# Matching a nanobody to an acidic helical surface on an HPt domain protein

The target, an HPt domain-containing protein from unclassified Paracoccaceae, presents a helical site where a few hydrophobic side chains lie among many aspartates and glutamates. Removing water from a carboxylate is costly, so the chemical problem is how to cover this surface while compensating for the hydration it loses.

Target sequence: MTAMTETRLSGSDLTQRVAQVRAGFLDTLDERILDLEGLKAMVIKGQKRGEALQAIANQAHRIRGVAGTLGFAALGALAGQVDDAFSAFCDAESRSHQQLRAFWKDGGPLLESMLDEMERLMDQ

Starting nanobody (VHH): QVQLVESGGGLVQAGGSLRLSCAASGRTSSIHSVGWFRQAPGKEREFVAAISVIGGDTYYADSVKGRFTISRDNAKNTVYLQMNSLKPEDTAVYYCAASRRRRLTLEPEEYSYWGQGTQVTVSS

Structure prediction before any mutation:
Amino acid sequence: MTAMTETRLSGSDLTQRVAQVRAGFLDTLDERILDLEGLKAMVIKGQKRGEALQAIANQAHRIRGVAGTLGFAALGALAGQVDDAFSAFCDAESRSHQQLRAFWKDGGPLLESMLDEMERLMDQ
Amino acid sequence: QVQLVESGGGLVQAGGSLRLSCAASGRTSSIHSVGWFRQAPGKEREFVAAISVIGGDTYYADSVKGRFTISRDNAKNTVYLQMNSLKPEDTAVYYCAASRRRRLTLEPEEYSYWGQGTQVTVSS
């Protein structure tokens, strides 16, 4: 009699796989922080500001998706707020130094909150 | 995962100069700030200077302001401490230390990685 081997994921197998994916994501946070700090420095120094602001939005968008899927709710929420705020500023045809300074009063601290949560997760 | 190696210490006459180097290897993406500390015989380890890897923000102990300059070469993963106008009270073992945190700090316990130290001796 030939036994058919069926491969299917049990609840404990799924939990283990999610934990592995979560750990892999956490391992990326140090490089993501360096990338975001570099983009922040470009904005502050006035070096390719429009491109840097869009890149911050793109990075936040990616973190939002992964963090939400993997159950990092606080990071997902903060990344979503950064994504939304930076995208809206970039879409609004913002060109003046005064408009950027006004945006940054709230946008800068919001970005810092996301970065702080990334650091907190690395310390677990 | 990160190794730090100091070099450039030695014997120098008062008023002289030395440049210390701190070369990092391993997972250097984990390094977000670097500090220099020193310890003289019979004394507590004290903060000297710190620098952020991105952005280049610096902070100095009052006792070395105007005489010491911390700098970085990110392409070489190396941080330097230029020490000018050296005094006998600068005699100590100098340690480089690295932190995963972006904020500069003078607290040794906030630094995750430490070098072996290099001796600086300033003679009268």

All structures and effects on binding come from a computational model, and none is measured. Numbering is sequential along each chain and follows no antibody scheme. Every replacement is in the binder, and each mutant is built from and compared with the incumbent, the best design so far.

## 1. R101F

R101F, in CDR3, is expected to reduce affinity. The arginine forms a salt bridge with target D123, which phenylalanine cannot do, and the mutant has no reliable bound pose. Loss of positive charge beside an acidic patch is a plausible cause, and the starting design remains the incumbent.

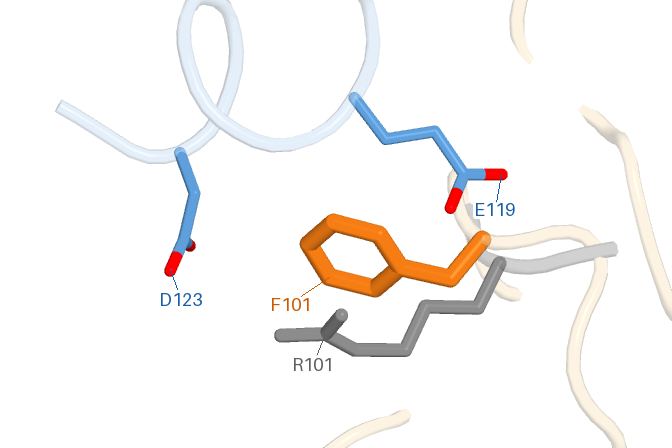
R101F near target E119 and D123, with the old side chain in gray, the new one in orange and target residues in blue. Here and below, any dashes link polar atoms that lie close in one sampled model; some don't hold up in repeat predictions, and the text doesn't count them.

## 2. S30A

S30A, in CDR1, is predicted to be neutral. Serine hydrogen-bonds to target D30, whereas alanine only grazes it. The hydroxyl therefore seems dispensable, perhaps because binder R27 and S29 also engage that carboxylate. With nothing gained, the incumbent keeps its serine.

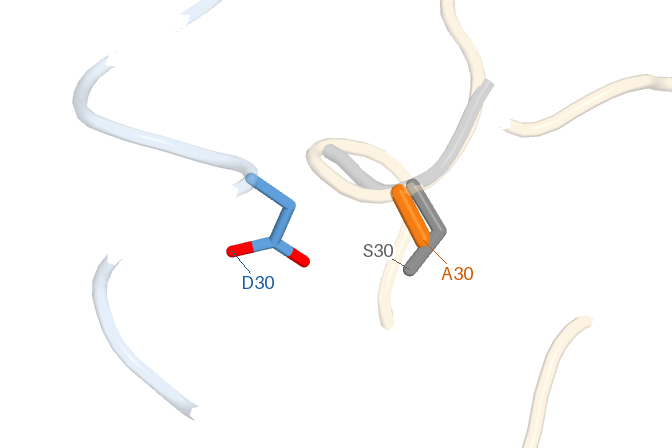
S30A beside target D30.

## 3. S29D

With S29D, predicted binding is much weaker. This CDR1 serine hydrogen-bonds to target D30 and rests against target E31. The mutant cannot be placed with confidence, but aspartate would bring negative charge to these acids, making repulsion a likely contributor.

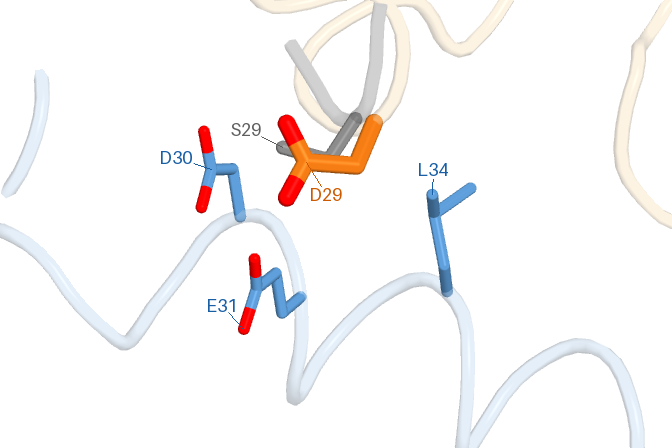
S29D superimposed on the incumbent's pose, with target D30, E31 and L34.

## 4. R27Y/S29D

The R27Y/S29D mutant is predicted to be strongly deleterious. In the incumbent, CDR1 residue R27 forms a salt bridge with target D30 and a hydrogen bond to the backbone of target D27. Tyrosine removes that positive charge while aspartate adds a negative one, and no dependable pose emerges. Since S29D alone is already very damaging, the tyrosine's own effect is unresolved.

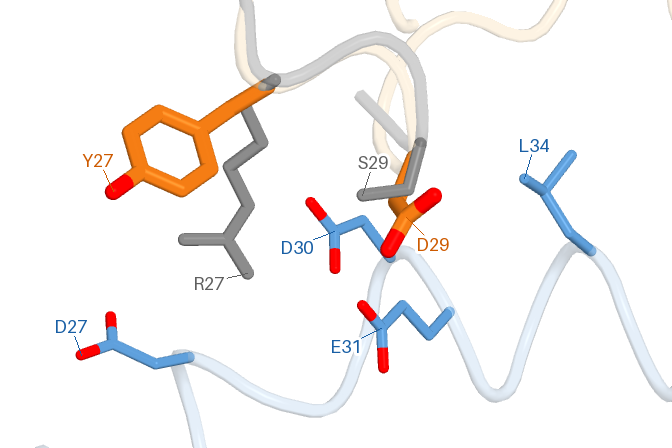
R27Y/S29D superimposed on the incumbent's pose, with target D27, D30, E31 and L34.

## 5. S29G/S30G

The modelled interaction gets much weaker with S29G/S30G. The serine hydroxyls that bond to target D30 disappear, and the binding geometry becomes uncertain. Glycines may also loosen CDR1, raising the cost of ordering it, but neither replacement is tested alone.

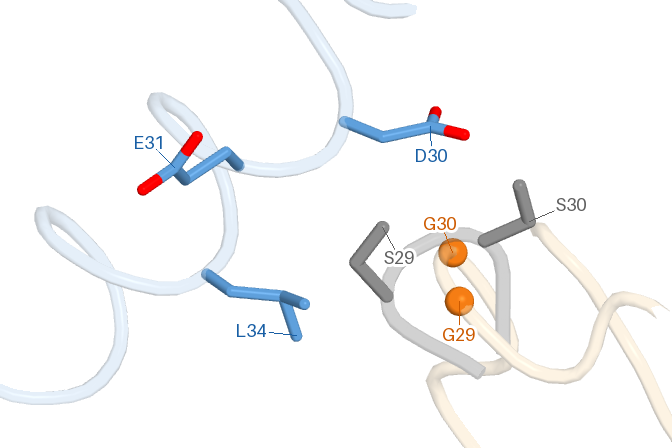
S29G/S30G near target D30, E31 and L34.

## 6. S29M/I31F

S29M/I31F is expected to reduce affinity sharply. Binder S29 sits against target D30 and E31, while binder I31, also in CDR1, only brushes target L34. The mutant's contacts cannot be assigned. Larger nonpolar side chains may crowd this acidic stretch, though their contributions cannot be separated.

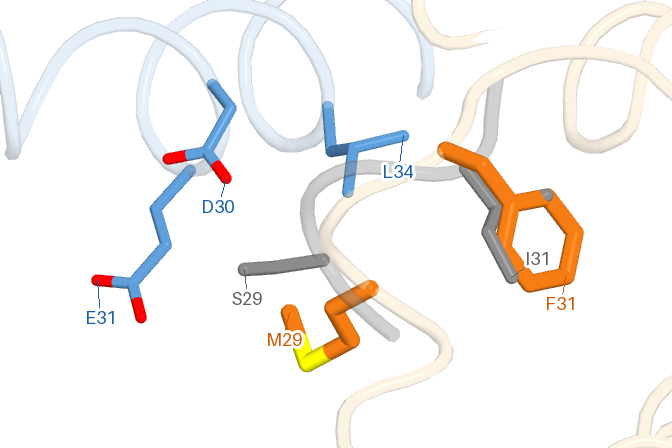
S29M/I31F near target D30, E31 and L34.

## 7. S29V/I54D

Predicted binding is far weaker for S29V/I54D. Valine cannot reproduce the serine's hydrogen bond to target D30. In CDR2, I54 lies against target L34 and E37, where aspartate would face a hydrophobic side chain and a like charge. No reliable pose is found, and either replacement could be responsible.

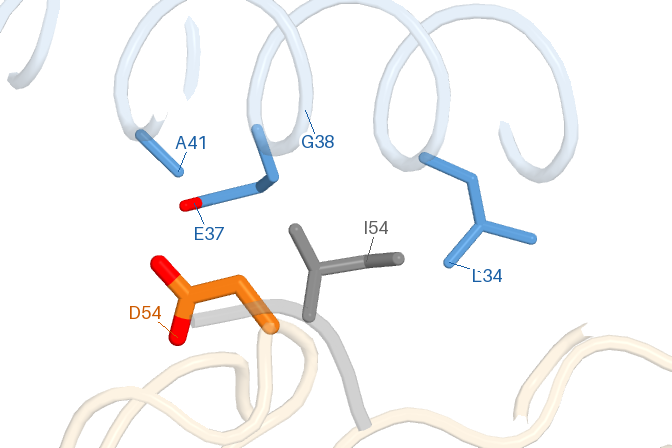
I54D with target L34, E37, G38 and A41.

## 8. S29F

On its own, S29F is predicted to be strongly deleterious. A bulky ring replaces the hydroxyl next to target D30 and E31, leaving the complex poorly defined. Together with S29D, this suggests that the position suits a small, uncharged polar side chain.

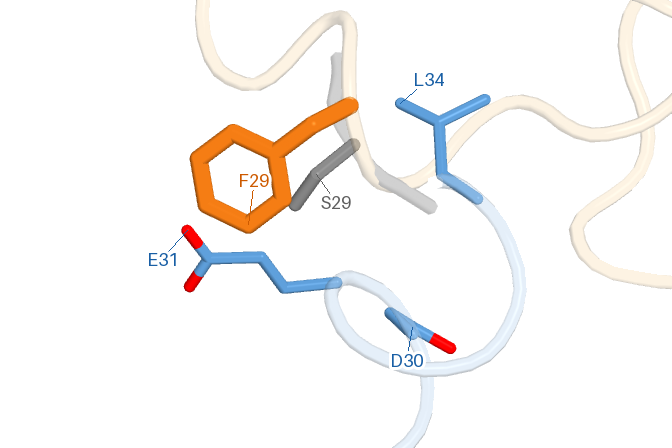
S29F near target D30, E31 and L34.

## 9. S30T

With S30T, the modelled interaction gets weaker. Threonine retains a hydroxyl that could in principle bond to target D30 as serine does, yet the mutant has no well-defined pose. Because alanine is tolerated, compactness may matter more here than hydrogen bonding, with the branched side chain crowding the contact or altering the loop.

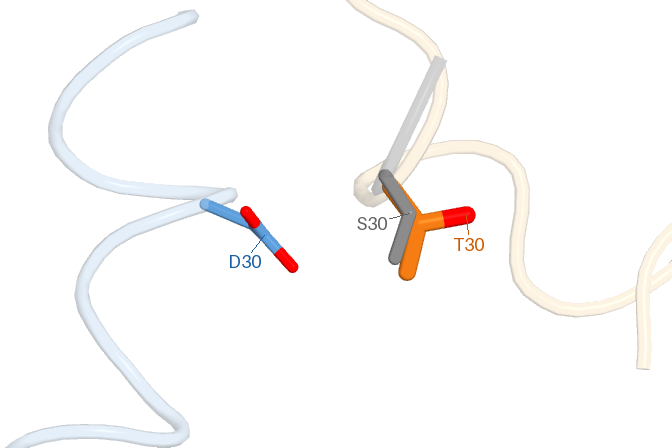
S30T beside target D30.

## 10. R101L

Predicted binding is weaker with R101L. Leucine cannot maintain the salt bridge to target D123, and the mutant's placement is uncertain. Aliphatic and aromatic replacements fare alike, which points to the missing charge more than to a particular shape.

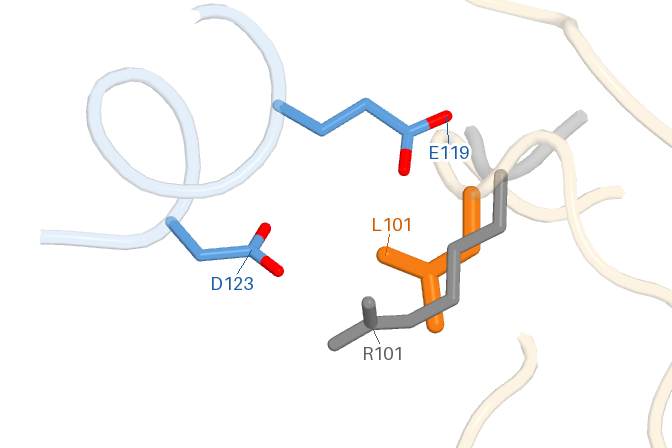
R101L near target E119 and D123.

## 11. I54Q/R103K

I54Q/R103K is expected to enhance affinity, and this mutant becomes the incumbent. Binder Q54 keeps the isoleucine's contacts with target L34 and E37 and also reaches target G38. An uncharged amide may suit this partly polar surface. Position 103, in CDR3, makes no persistent target contact as arginine or lysine.

Elsewhere, binder R100 gains a salt bridge with target D30, while binder S29 loses its hydrogen bond to that residue. Q54 offers the more direct explanation, but an indirect effect of K103 cannot be excluded, so the gain belongs to the pair.

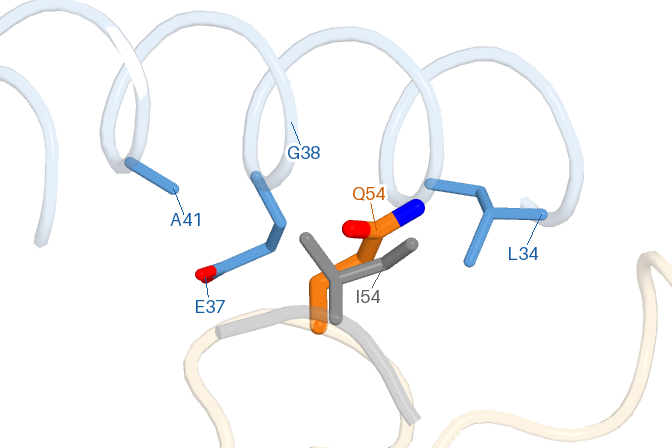
I54Q with target L34, E37, G38 and A41.

## 12. R101T

Added to the new incumbent, R101T is predicted to be strongly deleterious. The arginine pairs with target D123, whereas the threonine mutant yields no trustworthy pose. A short polar side chain is thus no substitute either, consistent with a need for positive charge and reach.

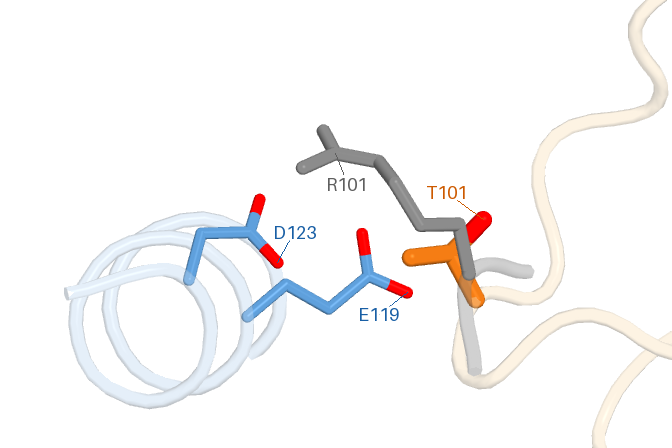
R101T superimposed on the incumbent's pose, with target E119 and D123.

## 13. H32F

The modelled interaction gets much stronger with H32F, which joins I54Q/R103K in the incumbent. The CDR1 histidine contacts target D30, I33 and L34 and hydrogen-bonds to the D30 backbone. Phenylalanine gives up that bond, keeps the packing and extends it to target M122. A nonpolar ring probably covers this hydrophobic patch better and sheds water more cheaply than imidazole.

The surrounding contacts also shift. Binder R100 exchanges its salt bridge with target D30 for one with target D123 and bonds to the backbone of target M122. Binder S29 regains its hydrogen bond to target D30 as binder S30 loses its own. Binder R102 no longer packs against target E119, although their salt bridge persists.

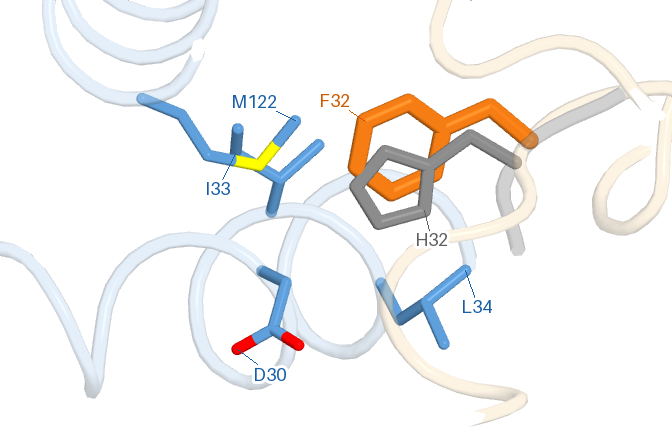
H32F with target D30, I33, L34 and M122.

## 14. S29D/R102K

S29D/R102K is expected to reduce affinity greatly. In CDR3, R102 lies against target I33, E37 and L115 and forms salt bridges with target E37, E112, D116 and E119, despite the nearby positive charge of target K40. Its backbone also bonds to target E119.

Lysine may not span this network as the broad guanidinium group does, but the mutant gives no reliable pose to inspect. S29D, which again sets an acid beside target D30 and E31, could explain the loss by itself.

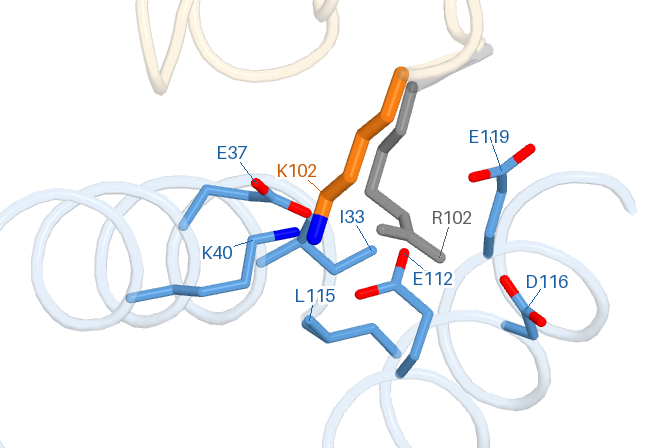
R102K superimposed on the incumbent's pose, with target I33, E37, K40, E112, L115, D116 and E119.

## 15. F32W

For F32W, predicted binding is much weaker. Phenylalanine fits against target D30, I33, L34 and M122, whereas the tryptophan mutant cannot be positioned confidently. Indole is larger and, like histidine, carries a polar ring nitrogen, so the patch appears to prefer a wholly nonpolar ring of moderate size.

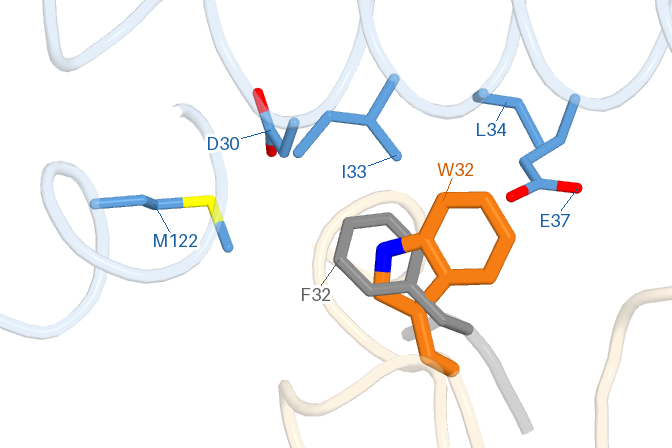
F32W with target D30, I33, L34, E37 and M122.

## 16. R27Y/R101K

R27Y/R101K is predicted to be strongly deleterious. In the incumbent, binder R27 forms salt bridges with target D27 and D30 and bonds to the D27 backbone; tyrosine offers only a hydrogen bond to target D30. Binder R101, by now paired with target E119, gives way to a lysine paired with target D123. Binder S29 also loses contact with target E31. Lost charge pairing at position 27 is a plausible cause, but neither replacement is isolated.

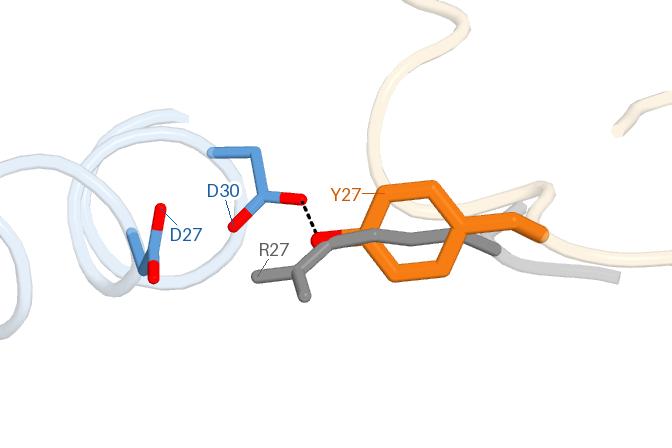
R27Y beside target D27 and D30.

## What the predictions favor

The best design is H32F/I54Q/R103K. Its predicted binding is much stronger than that of the starting nanobody, and its interface is modelled with moderate confidence.

Final sequence: QVQLVESGGGLVQAGGSLRLSCAASGRTSSIFSVGWFRQAPGKEREFVAAISVQGGDTYYADSVKGRFTISRDNAKNTVYLQMNSLKPEDTAVYYCAASRRRKLTLEPEEYSYWGQGTQVTVSS

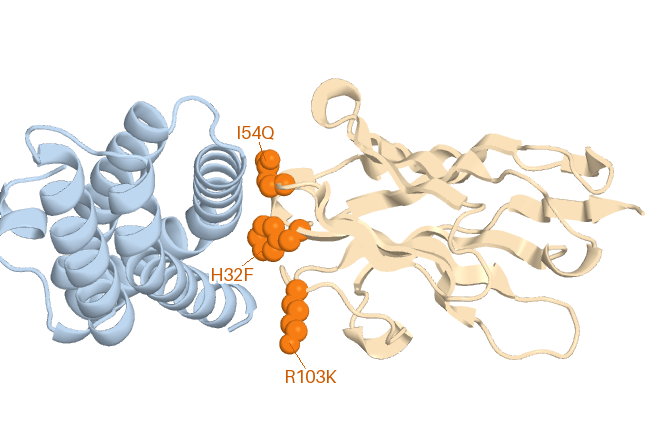
The final complex, with the target in pale blue, the binder in pale orange and the side chains changed by H32F/I54Q/R103K as orange spheres.

The predictions favor a fitted hydrophobic contact surrounded by positive charge. Phenylalanine at binder position 32, covering target I33, L34 and M122, gives the clearest gain. Arginines at binder positions 27, 100, 101 and 102 pair with the surrounding acids, although only R101 is tested by single replacements. Small side chains suit the approach to target D30: serine at binder position 29, and serine or alanine at 30. Glutamine at binder position 54, against target L34, E37 and G38, is favored in combination with K103.

The changes to avoid are acid or bulk at binder position 29, branching at 30, glycine at both, tryptophan at 32 and uncharged replacements at 101.